# Substitutions in a minibinder against a Streptomyces DUF6221 family protein

The starting design is a 94-residue helical minibinder that sits against its target, a DUF6221 family protein from Streptomyces, mainly through helices 4 and 5. All structures and binding changes here are computed, with nothing measured in the lab.

Target sequence: MDDAELTSRVVAASGPQAVDDLITFMRKRIAEDRRMIDSVDCPVTTGPQHQIGIGGGTTALVPLGRFSAHLNAVERLVIKYEVAMEMAATAQDLDLQITRQRAATAYMDAIKLHALEYATHPDYKENWRP

Starting design: GFKTIDANYPEQLGDDPKAFADEIIDSADNEDEAREVLQQLLDIYQEYAAKGEFILLEKEAKFVARLLSHAEKKYPAVQDIATEVYEIALDLIR

Predicted starting complex, target first:
């Protein structure tokens, strides 16, 4: 089995459509949360605590600075995943492909854990659940 | 016309960082020219890492991933230096 064939089989076994769907879902959720943060005024009559949707109509009071830092961290994780996957997909050598795929898989596993934050969203797919 | 990069490359990325990466690698006529671009980027990222001040943003991450992958496809022998750039780039996405 040559390196190109093995790379193709690994990508197919991972379910590239399902992975693209999860990354798209996460980017949308991050963008929505970021817009919510950007839209929050700090009116005189409202304290600095803000109700943040955590899915399924549930809200929580969260300091905006910490939530923004959290969104940044999850976004960096998505970026790292995409870089690792591109490098794995183009690897010319089997050992290199496997090494790069392991890194991409680790980032994807972490992204799936963060996707649980949105598990009550109607577009969440149960096959993403770790 | 072989294109090179320097520390100002983030300002040059424009709206399509992957197309810019493709233009650079496409302009290389041989492995040595592609290797030179990858070495320039490695030097830039090593300086960034030493200073601890720079974070690769999404545009730069898209650029480097495409530059390295395109270079490896066109000139497979550069995968050694491409791997070095890739590893340090991941460290700079923090």
């Amino acid at each position: 089995m040559d390196d190109a064939e093995l790379t193709s089989r690994v990508v197919a076994a991972s379910g590239p459509q399902a992975v693209d769907d999860l990354i798209t879902f996460m980017r949308k959720r991050i963008a929505e949360d970021r817009r919510m943060i950007d839209s929050v005024d700090c009116p005189v009559t409202t304290g600095p605590q803000h109700q943040i949707g955590i899915g399924g109509g549930t809200t929580a009071l969260v300091p905006l600075g910490r939530f923004s830092a959290h969104l940044n961290a999850v976004e960096r994780l998505v970026i790292k995943y995409e870089v690792a996957m591109e490098m794995a997909a183009t690897a010319q050598d089997l050992d290199l492909q496997i090494t790069r795929q392991r890194a991409a898989t680790a980032y994807m596993d972490a992204i799936k854990l963060h996707a649980l934050e949105y598990a009550t969203h109607p577009d969440y797919k149960e096959n993403w659940r770790p | 016309g072989f294109k090179t990069i320097d520390a100002n490359y983030p300002e040059q990325l424009g709206d399509d960082p992957k197309a810019f990466a493709d233009e650079i690698i496409d302009s290389a006529d041989n492995e040595d020219e592609a290797r030179e671009v990858l070495q320039q980027l490695l030097d830039i990222y090593q300086e960034y890492a030493a200073k601890g001040e720079f974070i690769l943003l999404e545009k730069e991450a898209k650029f480097v991933a495409r530059l390295l992958s395109h270079a490896e496809k066109k000139y497979p022998a550069v995968q050694d230096i491409a791997t070095e750039v890739y590893e340090i780039a991941l460290d700079l996405i923090r």

Binder A65, L68, Y86, L90 and I93 cover a largely nonpolar stretch of target helix that includes I79, V83 and M87. Around this patch, binder E58 forms a salt bridge with target R27, binder S69 hydrogen-bonds to target E86, and binder E72 and T83 both engage target R100.

Each step makes substitutions in the baseline, the best binder so far, and is compared with it.

## Helix 3 and the near end of helix 5

Step 1. With I44V applied, binding to the target is predicted to be maintained. Binder position 44, in helix 3, has no steady target contact as either isoleucine or valine, and the loss of a methyl group appears tolerated. The baseline keeps I44.

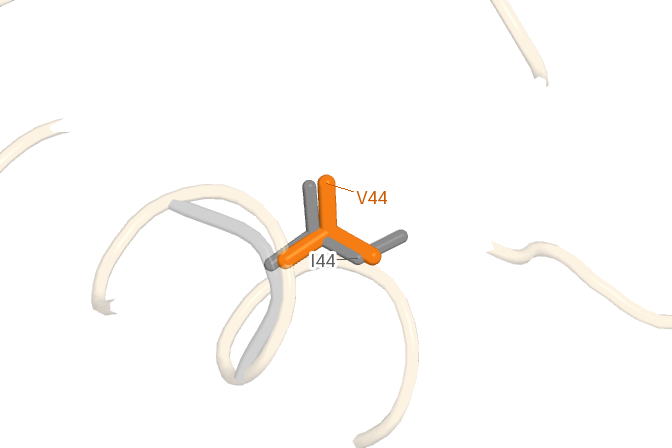
I44V, with no target residue near enough to draw; close-ups show the old side chain in gray, the new in orange and target residues in blue. Dashes in these pictures mark polar contacts in a single prediction; a bond that most other predictions lack is treated as absent in the text.

Step 2. Predicted affinity after Q79N is about unchanged. The shorter amide, early in helix 5, still rests against target L96, so the extra reach of glutamine seems unnecessary. Binder Y86 loses its contact with target A84 at no evident cost. The baseline keeps Q79.

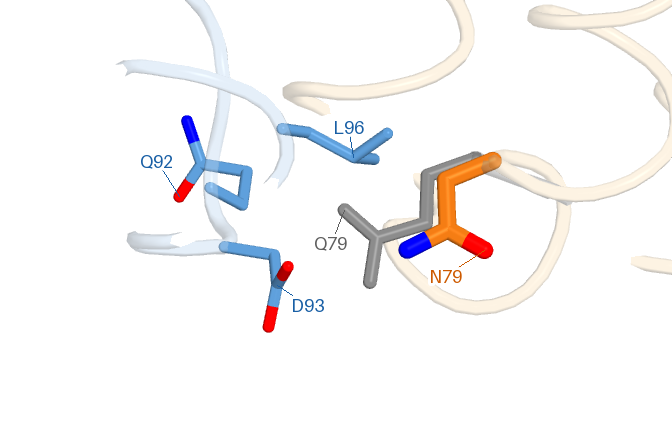
Q79N beside target Q92, D93 and L96.

## Helices 4 and 5 and the adjoining loop

Step 3. A quick pass on L56I, E72D and L92I suggests they badly hurt predicted binding, and the binder can no longer be placed reliably. In the baseline, the backbone of loop residue L56 hydrogen-bonds to target R76, E72 pairs with target R100, and L92 has no steady target contact. Aspartate may be too short for the salt bridge, but the three effects cannot be separated. None is kept.

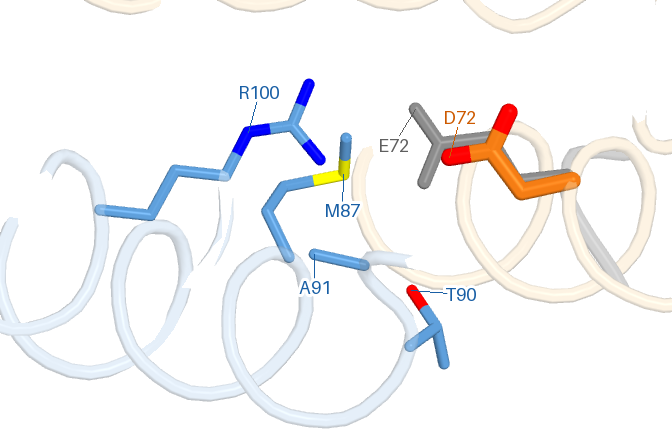
E72D near target M87, T90, A91 and R100.

Step 4. Checked in silico, L92V looks like a major downgrade, with no dependable binding mode. Target contacts do not explain this, since L92 makes no steady ones. Valine is smaller and less helix-friendly, so it may disturb the end of helix 5. The isoleucine in step 3 is also β-branched and could do the same. L92 stays.

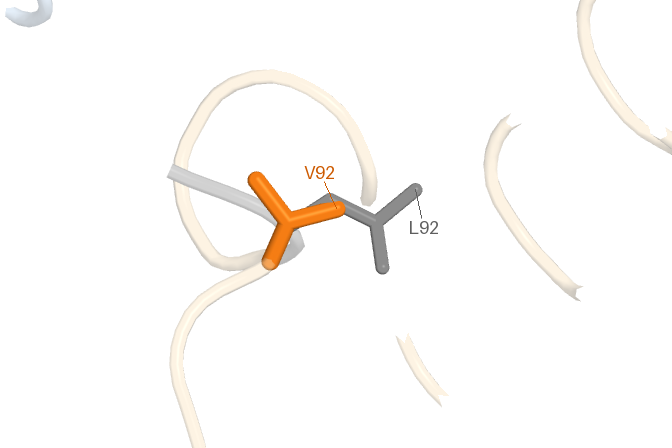
L92V, with no target residue close enough to show.

Step 5. With L90H applied, binding is expected to weaken. The leucine, in helix 5, lies against target K80 and V83. Histidine gives up both to touch and hydrogen-bond with target Y107, while the contacts of binder Y86 with target A84 and binder I93 with target R76 also go. The new polar bond apparently cannot repay the lost packing, and L90 stays.

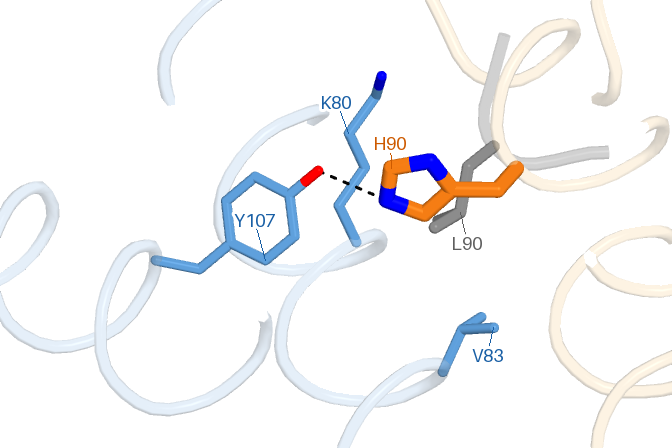
L90H with target K80, V83 and Y107.

Step 6. Predicted affinity after L90Y is sharply reduced, and the complex becomes uncertain. Together with the histidine result, this suggests that the space by target K80 and V83 suits a branched aliphatic side chain better than a flat ring. Tyrosine is not carried forward.

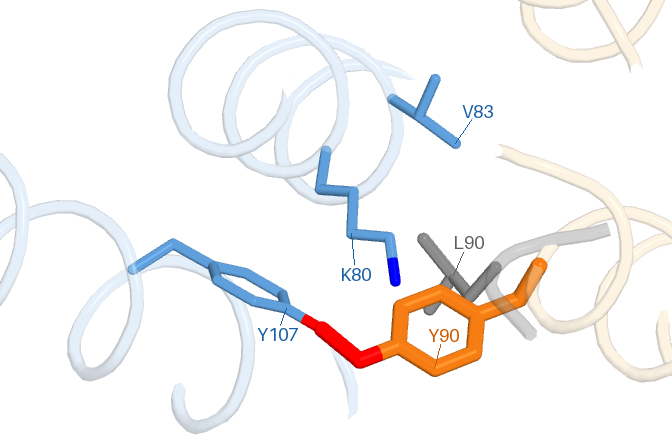
L90Y with target K80, V83 and Y107.

Step 7. A first look at E58D, E72Y and L90W points to a heavy loss of predicted binding, with no trustworthy docking. Tyrosine removes the charge that paired with target R100, and tryptophan puts a still larger ring at binder position 90. Either could be responsible, and the shortened acid facing target R27 is not isolated here. All three are dropped.

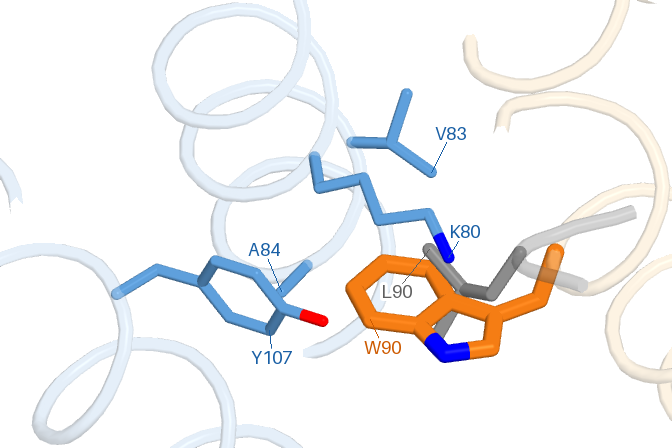
L90W among target K80, V83, A84 and Y107.

## The charged rim and the central patch

Step 8. Modelled alone, E58D looks like a wash. Aspartate in helix 4 keeps the salt bridge to target R27 and the contact with target I79. It is no longer close to the like charge of target E75, though it remains near target E82. Either acid seems to serve, which makes the other two substitutions likelier causes in step 7. The baseline keeps E58.

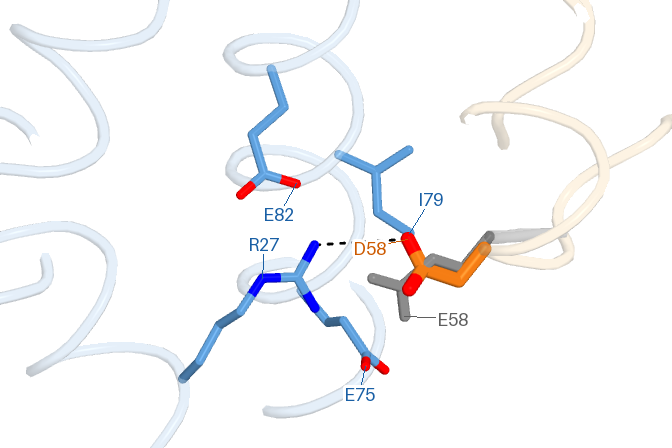
E58D with target R27, E75, I79 and E82.

Step 9. With E58F applied, predicted binding falls steeply and no convincing complex emerges. Phenylalanine cannot pair with target R27, and it brings a bulky nonpolar ring among charged side chains. The salt bridge probably matters more than anything the ring could gain from target I79. E58 stays.

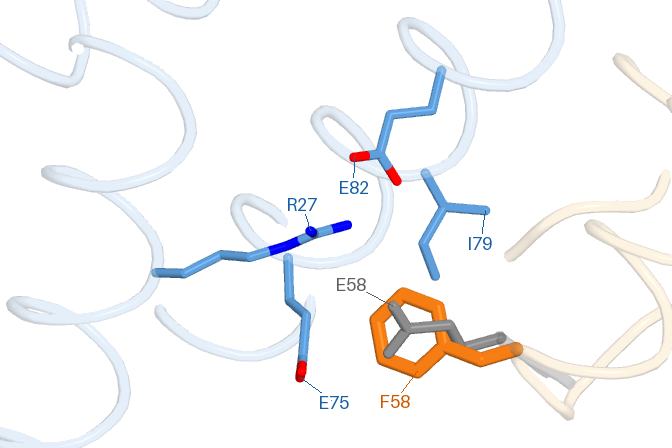
E58F with target R27, E75, I79 and E82.

Step 10. Computed affinity after Q79R is reduced. Arginine keeps the contact with target L96 and adds a salt bridge to D93 in a target loop, so the contacts do not account for the loss. One possibility is that ordering a long charged side chain at this edge costs more than it returns, whereas both amides fit easily. Q79 stays.

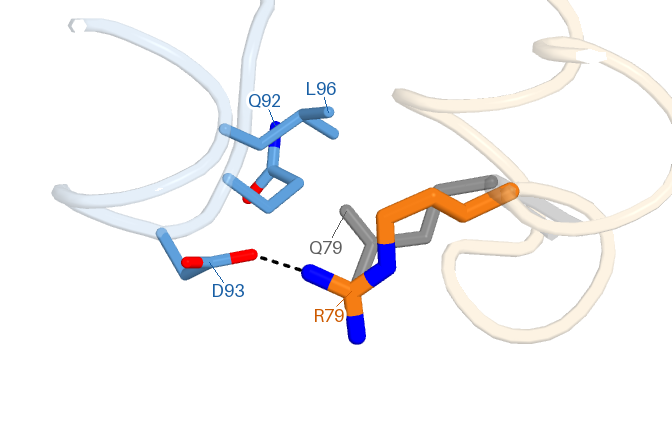
Q79R beside target Q92, D93 and L96.

Step 11. On a quick pass, Y86M, I93D and R94D appear very damaging to predicted binding, leaving the binder's position unresolved. Y86 had covered target V83, A84 and M87. I93 had lain against target R76, I79 and K80, with a backbone hydrogen bond to K80, and terminal R94 had only grazed target R76. Putting a charge in place of the well-packed isoleucine is a plausible cause, though unproven. None is kept.

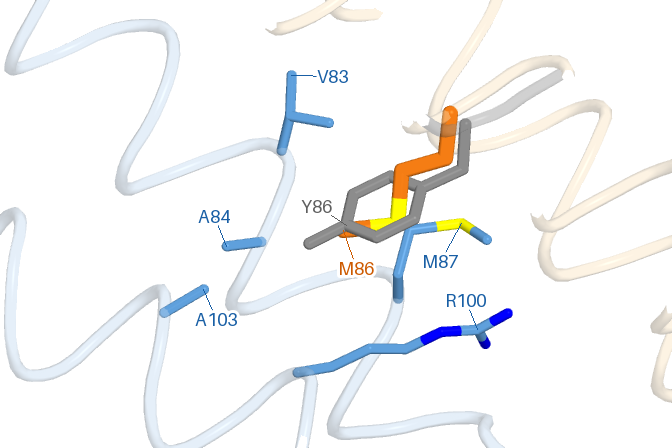
Y86M near target V83, A84, M87 and R100.

Step 12. In silico, E72L looks like a severe downgrade, with no reliable placement on the target. Leucine cannot form the salt bridge from helix 4 to target R100, which suggests that this pairing anchors the interface. The aspartate and tyrosine variants fit that reading, although both came with other changes. E72 stays.

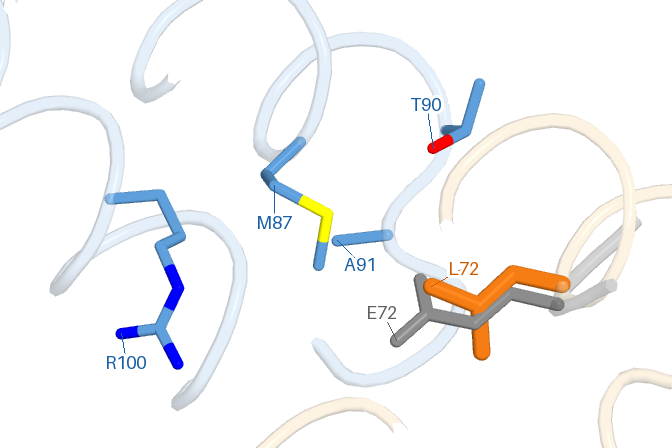
E72L near target M87, T90, A91 and R100.

Step 13. With Y86L applied, binding is predicted to be enhanced. Leucine in helix 5 keeps the contact with target M87, leaves target V83 and A84, and now lies against target R100. Binder S69 stops packing against target E86 but retains its hydrogen bond. A compact aliphatic group may sit better than the ring between the methionine and the nonpolar stem of the arginine. Y86L joins the baseline.

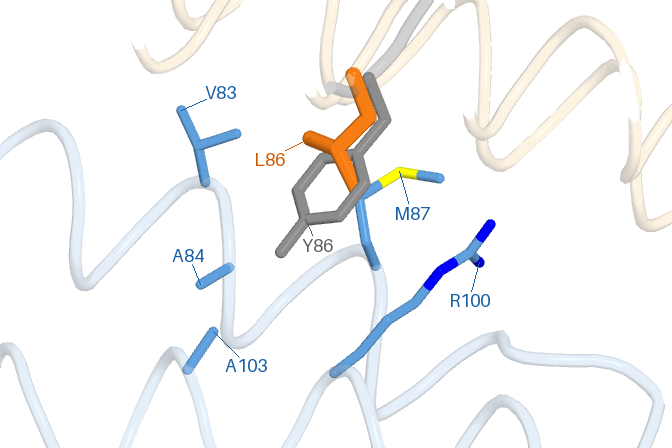
Y86L near target V83, A84, M87 and R100.

Step 14. Predicted affinity after E58Q, K73V and L90S is greatly reduced, and the binding mode is lost. Glutamine removes the charge facing target R27. Serine strips away most of the side chain that met target K80 and V83, while K73 had only brushed target Q92. The first two of these losses echo earlier steps, but neither is isolated. All three substitutions are dropped.

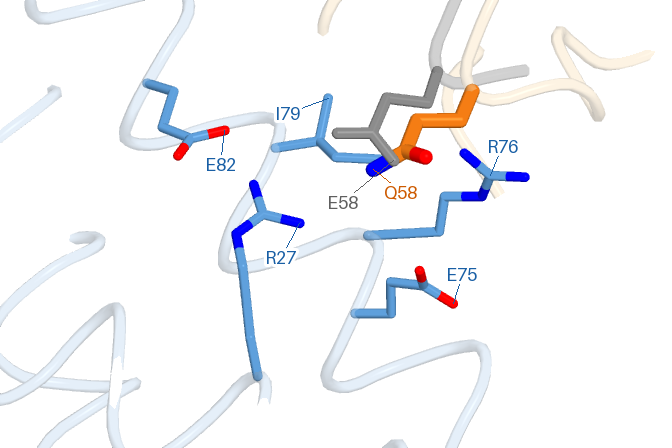
E58Q with target R27, E75, R76, I79 and E82.

## Outlying positions and the helical face

Step 15. A quick pass on K3M, D22E and L57S suggests they help predicted binding. Binder positions 3 and 57 lie in loops and position 22 in helix 2, and none contacts the target steadily before or after. The gain may be indirect, through the binder's fold or the loop leading into E58, and it cannot be assigned to any one substitution. All three join the baseline.

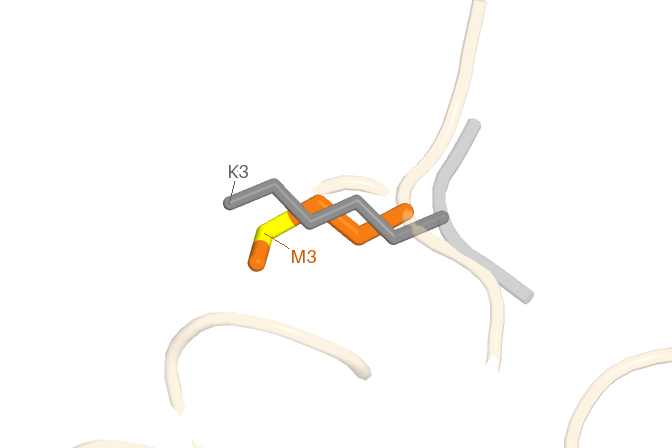
K3M, with no target residue within drawing range.

Step 16. Checked by computation, K18M, E58R and L68M look like a downgrade. Arginine forms a salt bridge with target E82 and still touches target I79, but it now lies against the like-charged target R27. M68 meets target M87 as leucine did, M18 loses the lysine's marginal contact with target E86, and binder S69 regains its packing there. The charge reversal is a reasonable suspect, though not tested alone. None is kept.

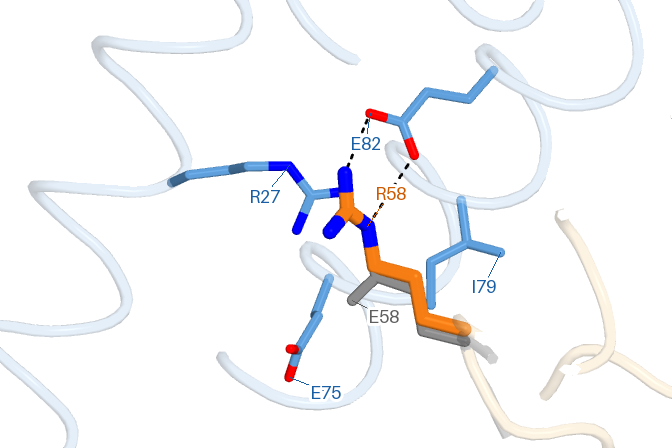
E58R with target R27, E75, I79 and E82.

Step 17. With T83Y applied, binding is expected to drop sharply, and the modelled complex is no longer credible. The threonine in helix 5 had hydrogen-bonded to target R100. Tyrosine holds its hydroxyl much farther out, so it probably misses that bond and may crowd the arginine. T83 stays.

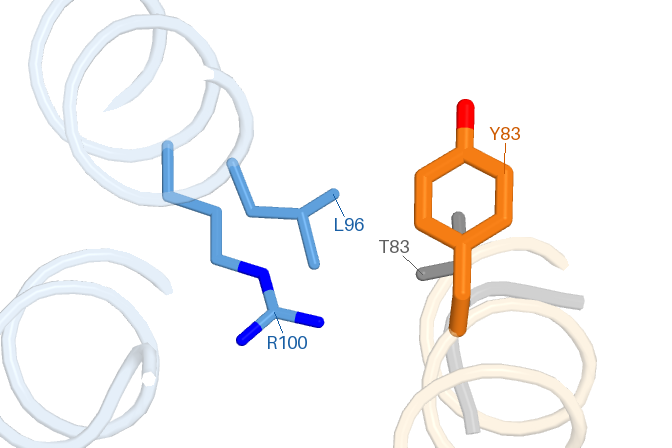
T83Y beside target L96 and R100.

Step 18. Predicted affinity after A65R, E72L and L86D is far lower, with no settled docking. E72L was already very costly alone, so little can be concluded about the others. In general terms, arginine is large for the spot where A65 meets target V83 and E86, and aspartate is a poor match for target M87, which L86 had covered. The baseline is unchanged.

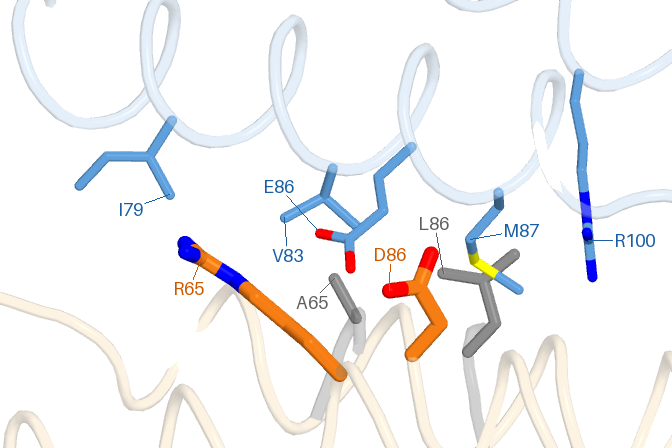
A65R and L86D with target I79, V83, E86, M87 and R100.

Step 19. At first pass, S69F seems to hurt predicted binding badly. The serine in helix 4 hydrogen-bonds to target E86 and touches target T90. Phenylalanine contacts both but cannot make the hydrogen bond, and binder A65 loses its contact with target E86. A small polar group seems to suit this carboxylate better than a ring. S69 stays.

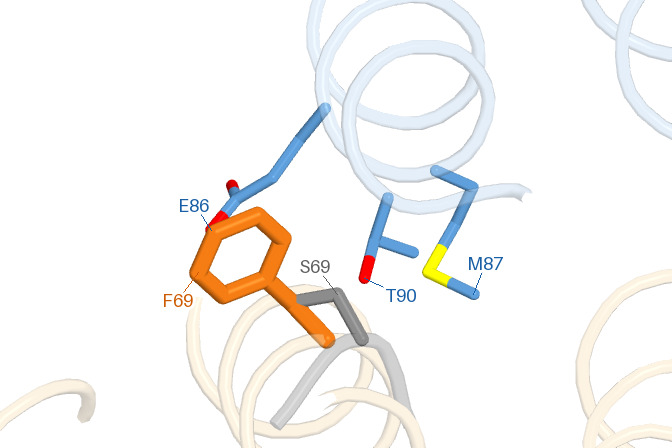
S69F with target E86, M87 and T90.

## What the target wants from a binder

The best design comes from step 15 and carries K3M, D22E, L57S and Y86L. It is predicted to bind far better than the start, with a confidently modelled interface.

Final design: GFMTIDANYPEQLGDDPKAFAEEIIDSADNEDEAREVLQQLLDIYQEYAAKGEFILSEKEAKFVARLLSHAEKKYPAVQDIATEVLEIALDLIR

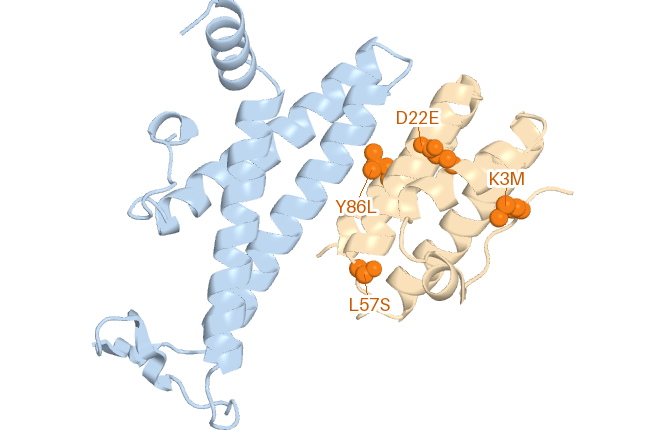
The final complex, with the target in pale blue, the binder in pale orange and side chains that differ from the start as orange spheres.

The predictions favor compact aliphatic side chains at the center. Binder L86 lies against target M87 and R100, and binder L90 against target K80 and V83. Binder A65, L68 and I93 complete the patch, though none was varied alone.

Around it, they favor specific polar partners: an acid at binder position 58 for target R27, glutamate at 72 and threonine at 83 for target R100, and serine at 69 for target E86. In the final model, binder R66 also pairs with target E86, and the backbone of binder R94 hydrogen-bonds to target R76. Either amide serves at binder position 79, beside target L96.

They disfavor rings at binder positions 58, 69, 83 and 90, and the loss of the acid at 72. A new hydrogen bond or salt bridge is no guarantee of a gain, as L90H and Q79R show. Residues without steady target contacts also deserve care: the predictions favor keeping L92, and the combined substitutions at positions 3, 22 and 57 improve modelled binding without any steady contact of their own.